Student: The target is a HicA family toxin from a type II toxin-antitoxin system of the Terrabacteria group, possibly just one domain: MLRARDADRALVGKLGFEKTESHHHVYRLWLQGTLVARTFVSHGERGLSPYHIAQMARQMHLSAQEFTAAVRCPLTRQQYLELLQERIPNLEIGEE

The starting binder is a nanobody, numbered sequentially along its chain: EVQLVESGGGLVQAGGSLRLSCVASGIILIPFKNAWYRQPPGNERDWVATIEDGSTEYADSVKGRFTVSRDNAKNTLYLQMNSLEPEDTATYYCWDEMAEIWGQGTLVTVSS

In silico complex, binder last:
């Protein structure tokens, strides 16, 4: 089972997500002015259920297995960015 | 920087059709929840349709007449409106749940 604090650390510390507080912990990834990934964790949540992992993974354009890899170890920020470029149609980097 | 821009509104006779577009910039629409709302003159904003991850939902008043869809390559949300009635007259707004932003709206007027 993945812990919410480990996901938080991976999203913010490794993958470069911006964290804000509202009714939930909200995580957003901006790439050159475009909001490309967004996900949530409820306040006080300690462990991530398989359903929640699947939801977070989808919102980050990942499979559940890839999300788990990002939280636990081998999926790097660079690898994540490469997946985003593959999976988001016409993702524009550097558009002003 | 992050914005939704609606277009495609206009004047149409009852029984006619329109397709509304909502182009997103500075935000990627997939796979998040997007919706169309409408505000009839002098009334509150009412929910019309929602799309999330391929699933769609409609208000009872538009079921069977309106279709929401998304073109992921164009980062664009659509509302196809058929069999329009005068009661459909409203300003139509595009909504993105995750960014919590609205477009500026596009006016649809259905004449009898």
């Amino acid at each position: 089972m993945l812990r919410a604090r480990d996901a938080d650390r991976a999203l913010v510390g490794k993958l470069g997500f911006e964290k804000t507080e509202s009714h939930h912990h909200v995580y957003r990834l901006w790439l050159q002015g475009t909001l490309v990934a967004r996900t949530f964790v409820s306040h006080g949540e300690r462990g991530l259920s398989p359903y929640h992992i699947a939801q977070m993974a989808r919102q980050m354009h990942l499979s559940a297995q890839e999300f788990t890899a990002a939280v636990r170890c081998p999926l790097t920020r660079q690898q994540y960015l490469e997946l985003l470029q593959e999976r988001i149609p016409n993702l524009e980097i550097g558009e002003e | 920087e992050v914005q939704l821009v609606e277009s495609g509104g206009g004047l149409v006779q009852a029984g006619g059709s329109l397709r509304l577009s909502c182009v997103a910039s500075g935000i990627i629409l997939i796979p998040f929840k997007n919706a169309w709302y409408r505000q009839p003159p002098g009334n509150e904003r009412d929910w019309v349709a929602t799309i999330e991850d391929g699933s769609t939902e409609y208000a009872d008043s538009v079921k069977g007449r309106f279709t929401v869809s998304r073109d992921n390559a164009k980062n664009t949300l659509y509302l196809q409106m058929n069999s329009l009635e005068p009661e459909d007259t409203a300003t139509y707004y595009c909504w993105d749940e995750m960014a919590e932003i609205w477009g500026q709206g596009t006016l649809v007027t259905v004449s009898s």

Where does it sit?

Tutor: The structures and binding outcomes here all come from computation, not measurement. The site covers target strand residues, including W30 and T34 through F40, helix residues R58 and Q59, and nearby loops. The binder's CDR1 runs along L35 and covers neighboring side chains, while CDR2 reaches target R58 and CDR3 reaches target R38. Each design is compared with the template, the best one so far.

Student: If the binder carried I28M, would it beat the template?

Tutor: Probably not; it is predicted to fall short. In CDR1, I28 packs against target T34, V36 and I88, and its backbone hydrogen-bonds to L35 and R38. Methionine yields no reliable pose, perhaps because a long, flexible chain fits this patch poorly.

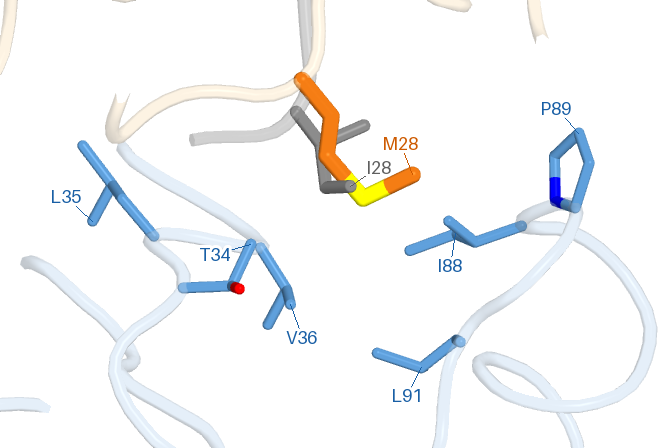
I28M near target T34, L35, V36 and I88, with the old side chain gray, the new one orange and target residues blue. In every panel, a dashed line is a polar contact in that particular model; the text goes by what most predictions agree on, which may be fewer bonds.

Student: Is I28L+A99H a stronger binder?

Tutor: No, it is predicted to be weaker. Leucine moves the branch point at 28, while histidine replaces a CDR3 alanine that only grazes target L35 and R38. The placement becomes uncertain, and neither substitution can be blamed alone.

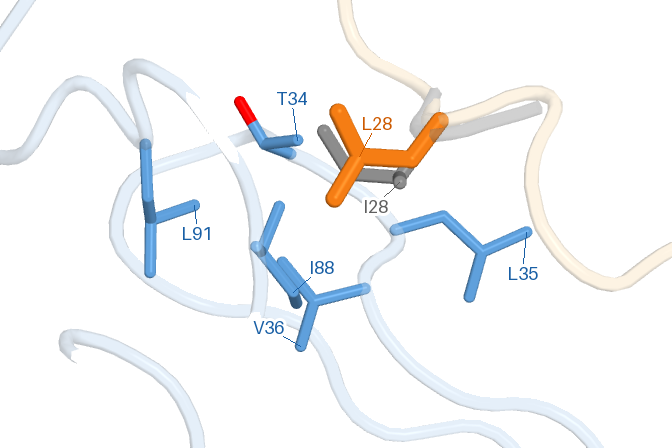
I28L laid onto the earlier pose, near target T34, V36 and I88.

Student: Should I prioritize I27R?

Tutor: No, predicted binding falls. CDR1's I27 rests against target L35 and R38, and the variant finds no dependable pose. Arginine plausibly sacrifices hydrophobic packing while bringing positive charge near R38.

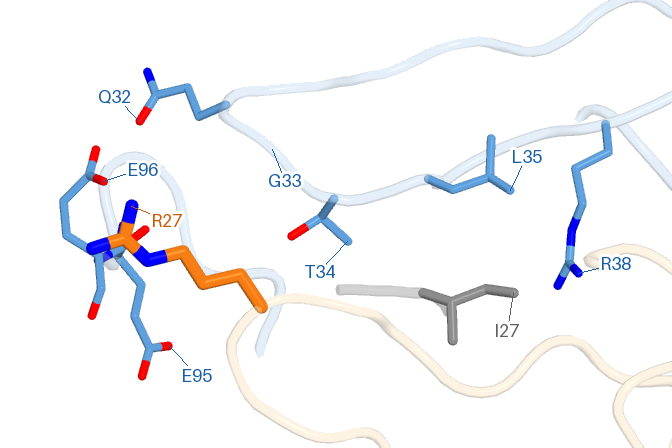
I27R laid onto the earlier pose, near target L35 and R38.

Student: Does binding get better or worse with G26A?

Tutor: Worse, most likely. G26 in CDR1 forms a backbone-to-backbone hydrogen bond with target L35. Alanine could make the same bond in principle, so that contact doesn't explain why the modelled pose becomes unreliable.

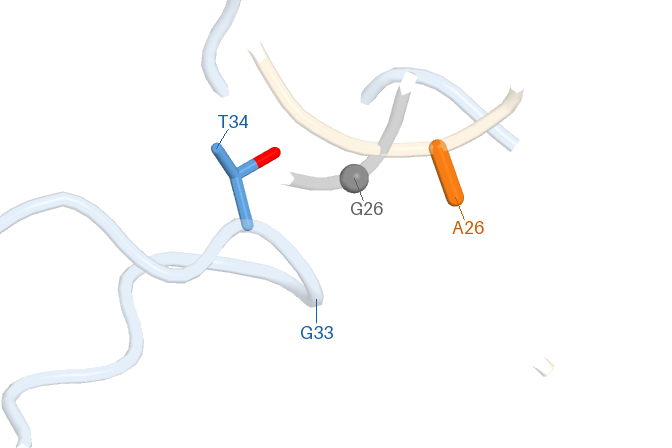
G26A laid onto the earlier pose, beside target G33 and T34.

Student: Would G26V outdo the template?

Tutor: Probably not; weaker binding is expected. Again no trustworthy pose appears in which to assess the L35 bond. Valine restricts the backbone more than glycine, but that is only a possible cause.

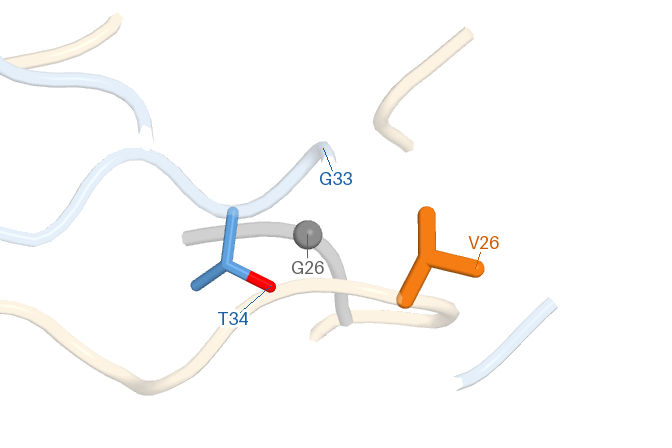
G26V laid onto the earlier pose, beside target G33 and T34.

Student: Does I28L+D96Q bind more strongly?

Tutor: No, less strongly in the prediction, and its pose is uncertain. CDR3's D96 forms a salt bridge with target R38, which neutral glutamine cannot keep. That may matter, but the packing residue at 28 changes too.

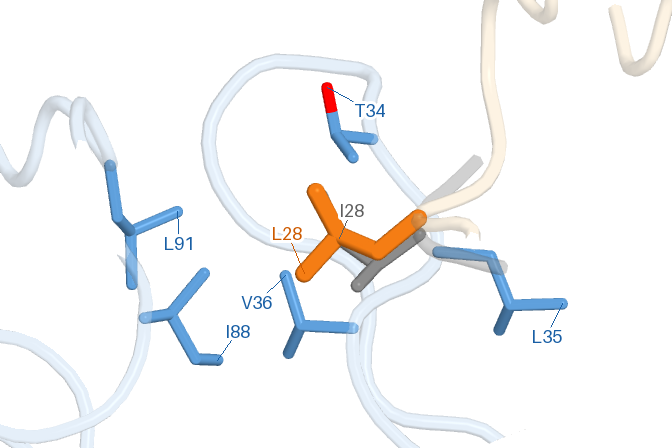
I28L near target T34, L35, V36 and I88.

Student: Is F32S+D53N worth prioritizing?

Tutor: Not particularly; predicted binding is about unchanged. Serine gives up F32's packing on target A37, R38 and Q59. In CDR2, N53 touches target R58 but loses the salt bridge. Meanwhile binder P31 shifts from R58 to Q59, and binder I30 settles against target H61 and I88, possibly compensating.

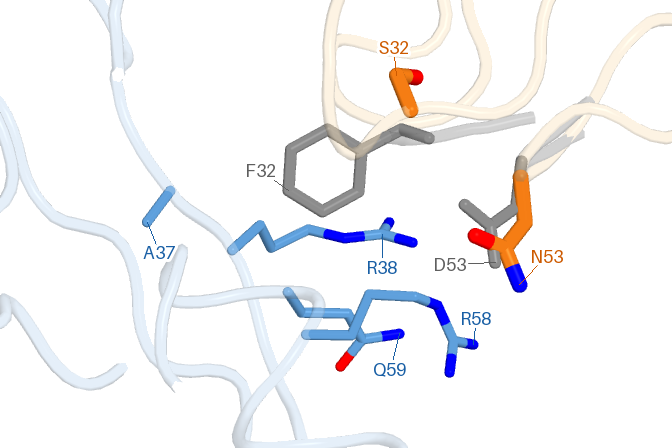
F32S+D53N near target A37, R38, R58 and Q59.

Student: Which way does binding go with G26K+I30M?

Tutor: It most likely improves. K26 keeps the backbone bond to target L35, so glycine isn't essential. M30, like the isoleucine before it, only brushes target H61, R87 and P89, now adding I88. These contacts don't explain the gain, and neither substitution can take sole credit. This design becomes the template.

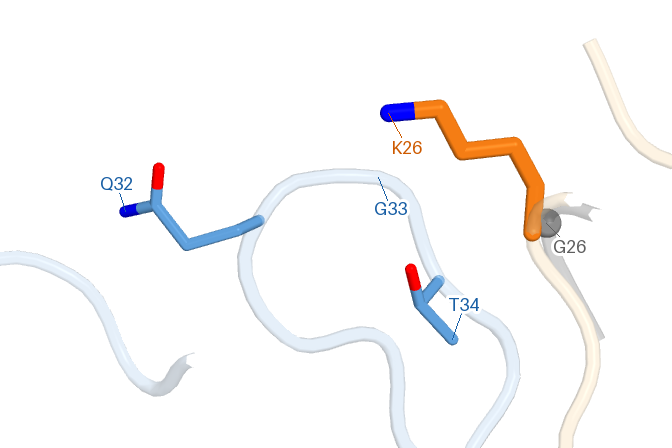
G26K beside target Q32, G33 and T34.

Student: Would I28F+P31R bind better than this template?

Tutor: Probably not; it is predicted to fall far short, with no reliable pose. Phenylalanine may crowd the patch around target V36 and I88. Binder P31 packs on target R58 and hydrogen-bonds to it through its backbone, so arginine there could bring like charges together. Either or both could be responsible.

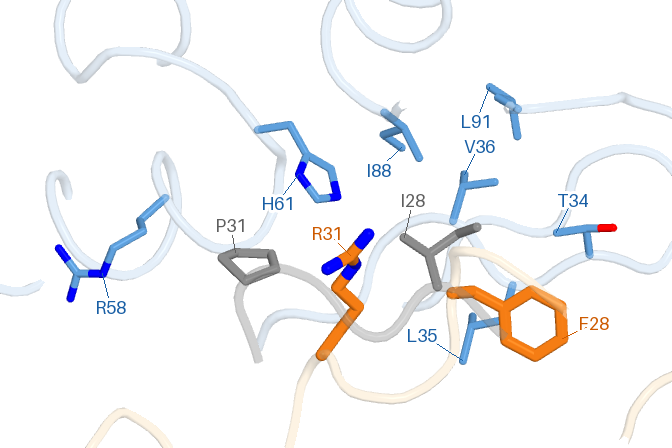
I28F+P31R near target V36, R58, H61 and I88.

Student: Is I28L+A99D stronger?

Tutor: No, it is predicted to bind about as well. L28 keeps the backbone bond to target L35, adds one to R38, and packs on V36 and I88, but loses T34. D99 turns a marginal contact into salt bridges with target R28 and R38. Leucine can evidently fit here, though a gain at one position might mask a loss at the other.

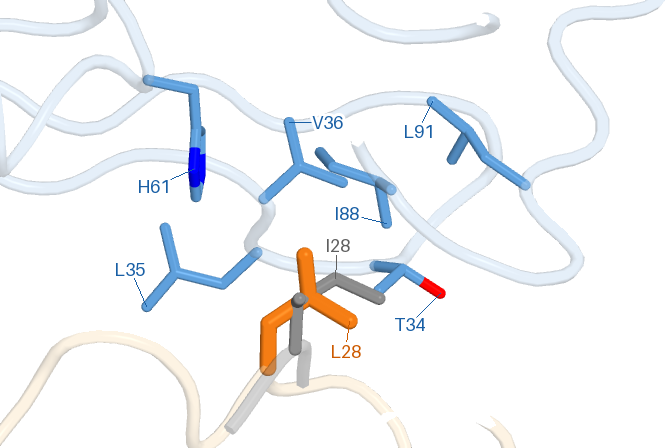
I28L near target T34, L35, V36 and I88.

Student: Should F32Y be a priority?

Tutor: Yes, predicted binding rises sharply. In this template, CDR1's F32 packs only on target Q59. Tyrosine packs on A37, R38 and Q59, and hydrogen-bonds to the backbones of R38 and Q59. Its added hydroxyl probably anchors the ring by pairing with those polar atoms. The template now includes Y32.

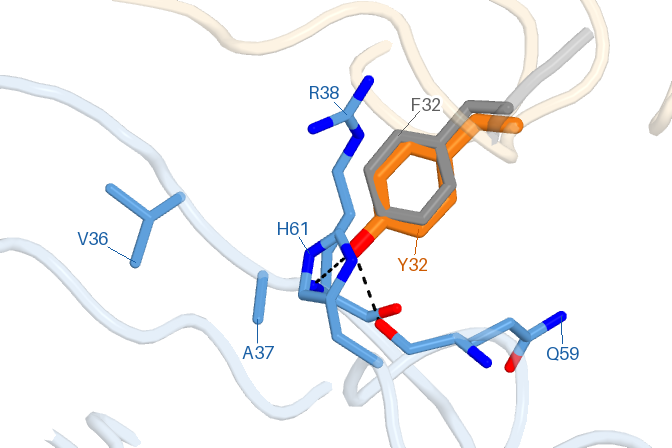
F32Y near target A37, R38 and Q59.

Student: Does Y32W help or hurt binding?

Tutor: It most likely hurts, by a large margin. Tryptophan still touches target R38 and Q59, but loses A37 and both hydrogen bonds. Although binder P31 and M98 gain packing, target R38 loses its contact with I27, its hydrogen bond with I28 and its salt bridge with D96. The larger ring seems to disturb the neighboring interactions.

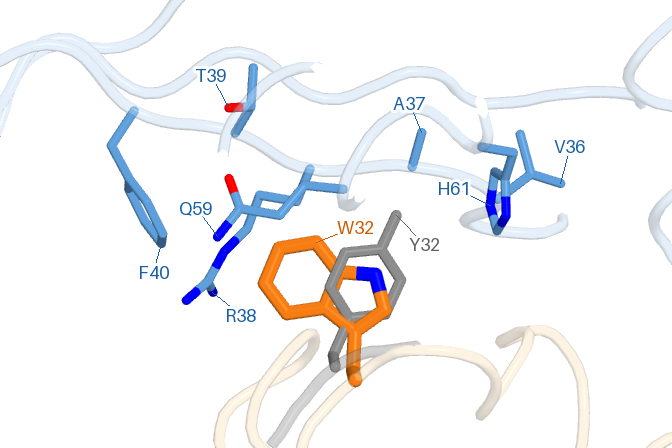
Y32W near target A37, R38, F40 and Q59.

Student: If M98D were built, would it beat the template?

Tutor: Probably not; it is expected to bind less well. CDR3's M98 lies across target R38, T39, F40 and Q59, whereas aspartate touches only F40 and forms no salt bridge. A long, nonpolar side chain seems better suited to this surface.

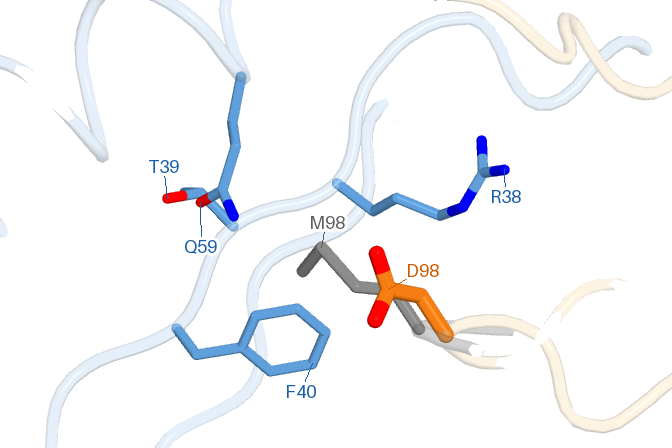
M98D near target R38, T39, F40 and Q59.

Student: Is I27V a stronger binder?

Tutor: No, the prediction is weaker. One carbon smaller, valine keeps target L35 but no longer reaches R38. Binder I28 loses its hydrogen bond to R38, and Y32 its packing on A37 and R38. New contacts from binder E97 and M98 apparently don't compensate, suggesting that I27 helps seat the whole loop.

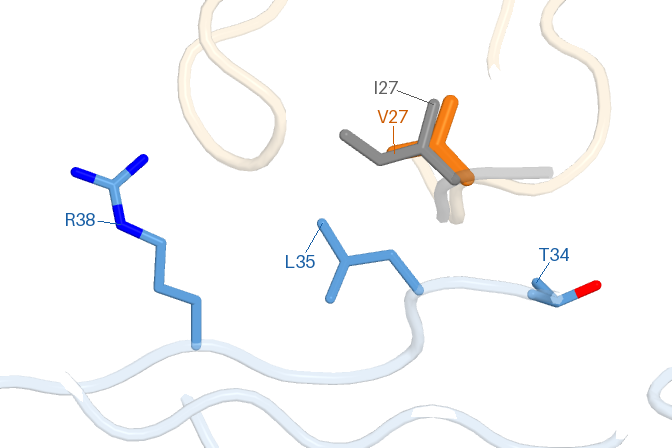
I27V near target T34, L35 and R38.

Student: Should I favor A99E when choosing what to make?

Tutor: Yes, computed binding rises. Alanine scarcely reaches target R38, while glutamate forms salt bridges with target R28 and R38 and packs against both and L35. Its charge and reach appear to suit this basic patch, even though binder M98 loses touch with T39 and Q59. E99 joins the template.

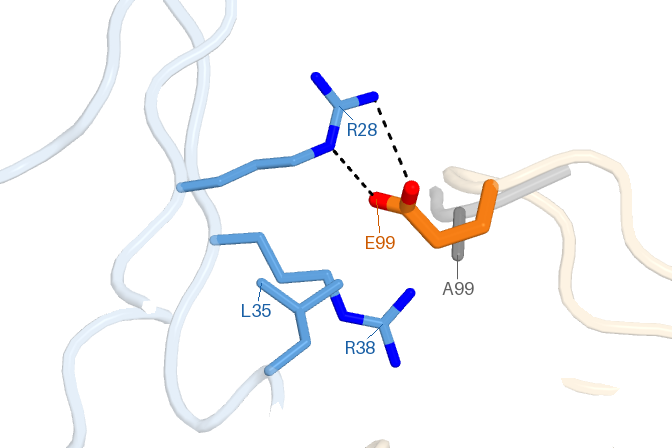
A99E near target R28, L35 and R38.

Student: Is binding better or worse with I28V?

Tutor: Most likely neither. Valine loses target T34 but retains packing on V36 and I88 and the backbone bonds to L35 and R38. The T34 contact thus looks dispensable, and I28 stays.

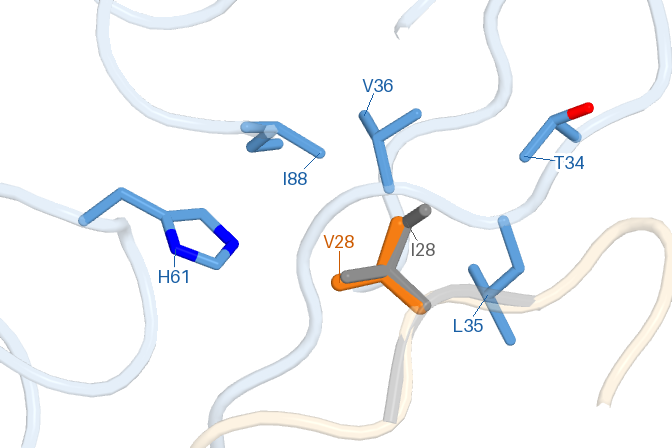
I28V near target T34, L35, V36 and I88.

Student: Would I27L outperform the template?

Tutor: Probably not; predicted binding is weaker. Leucine packs on target L35 and R38 just as isoleucine does, so the contacts don't explain the drop. The different branching may alter the fit or the loop's shape.

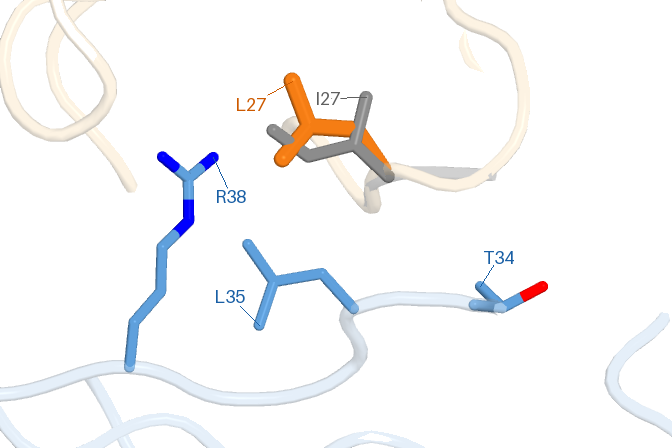
I27L near target T34, L35 and R38.

Student: Does E99D bind more tightly?

Tutor: No, it is expected to bind about as well. Aspartate keeps both salt bridges, to target R28 and R38, but loses the packing on those residues and L35. Binder D53 also loses its packing on target R58. Charge seems to matter more than length at 99, and the template keeps glutamate.

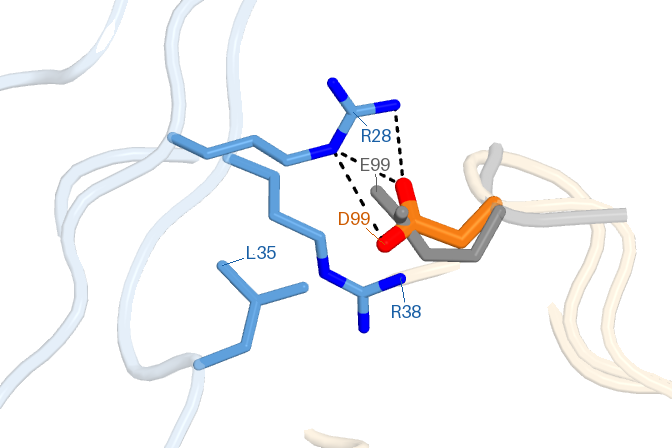
E99D near target R28, L35 and R38.

Student: Which design is best overall?

Tutor: G26K+I30M+F32Y+A99E, which has a confidently modelled interface and is predicted to bind far better than the start. Its sequence is: EVQLVESGGGLVQAGGSLRLSCVASKIILMPYKNAWYRQPPGNERDWVATIEDGSTEYADSVKGRFTVSRDNAKNTLYLQMNSLEPEDTATYYCWDEMEEIWGQGTLVTVSS

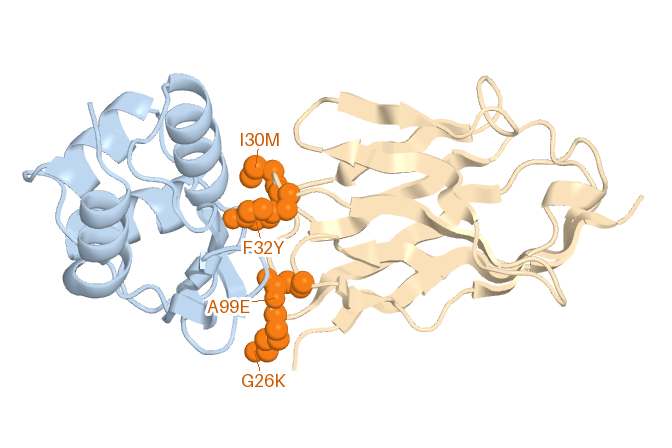
The whole final complex, with the target pale blue, the binder pale orange and side chains that differ from the start as orange spheres.

Student: So what does this target want from a binder?

Tutor: The predictions favor a CDR1 whose backbone pairs with target L35 at binder positions 26 and 28. They favor isoleucine at 27 and a compact, branched hydrophobic residue at 28, either isoleucine or valine, with leucine tolerated in one combination. At 32 they favor tyrosine, which both packs and hydrogen-bonds to the target backbone. K26 and M30 are supported only as a pair.

In CDR3, they favor methionine at 98 against target R38 and F40, and an acidic residue at 99 between target R28 and R38. The best design also keeps salt bridges from binder D96 to R38 and D53 to R58, though neither is tested alone.

They disfavor alanine or valine at 26, arginine, valine or leucine at 27, methionine at 28, tryptophan at 32, aspartate at 98, and the pairing of F28 with R31.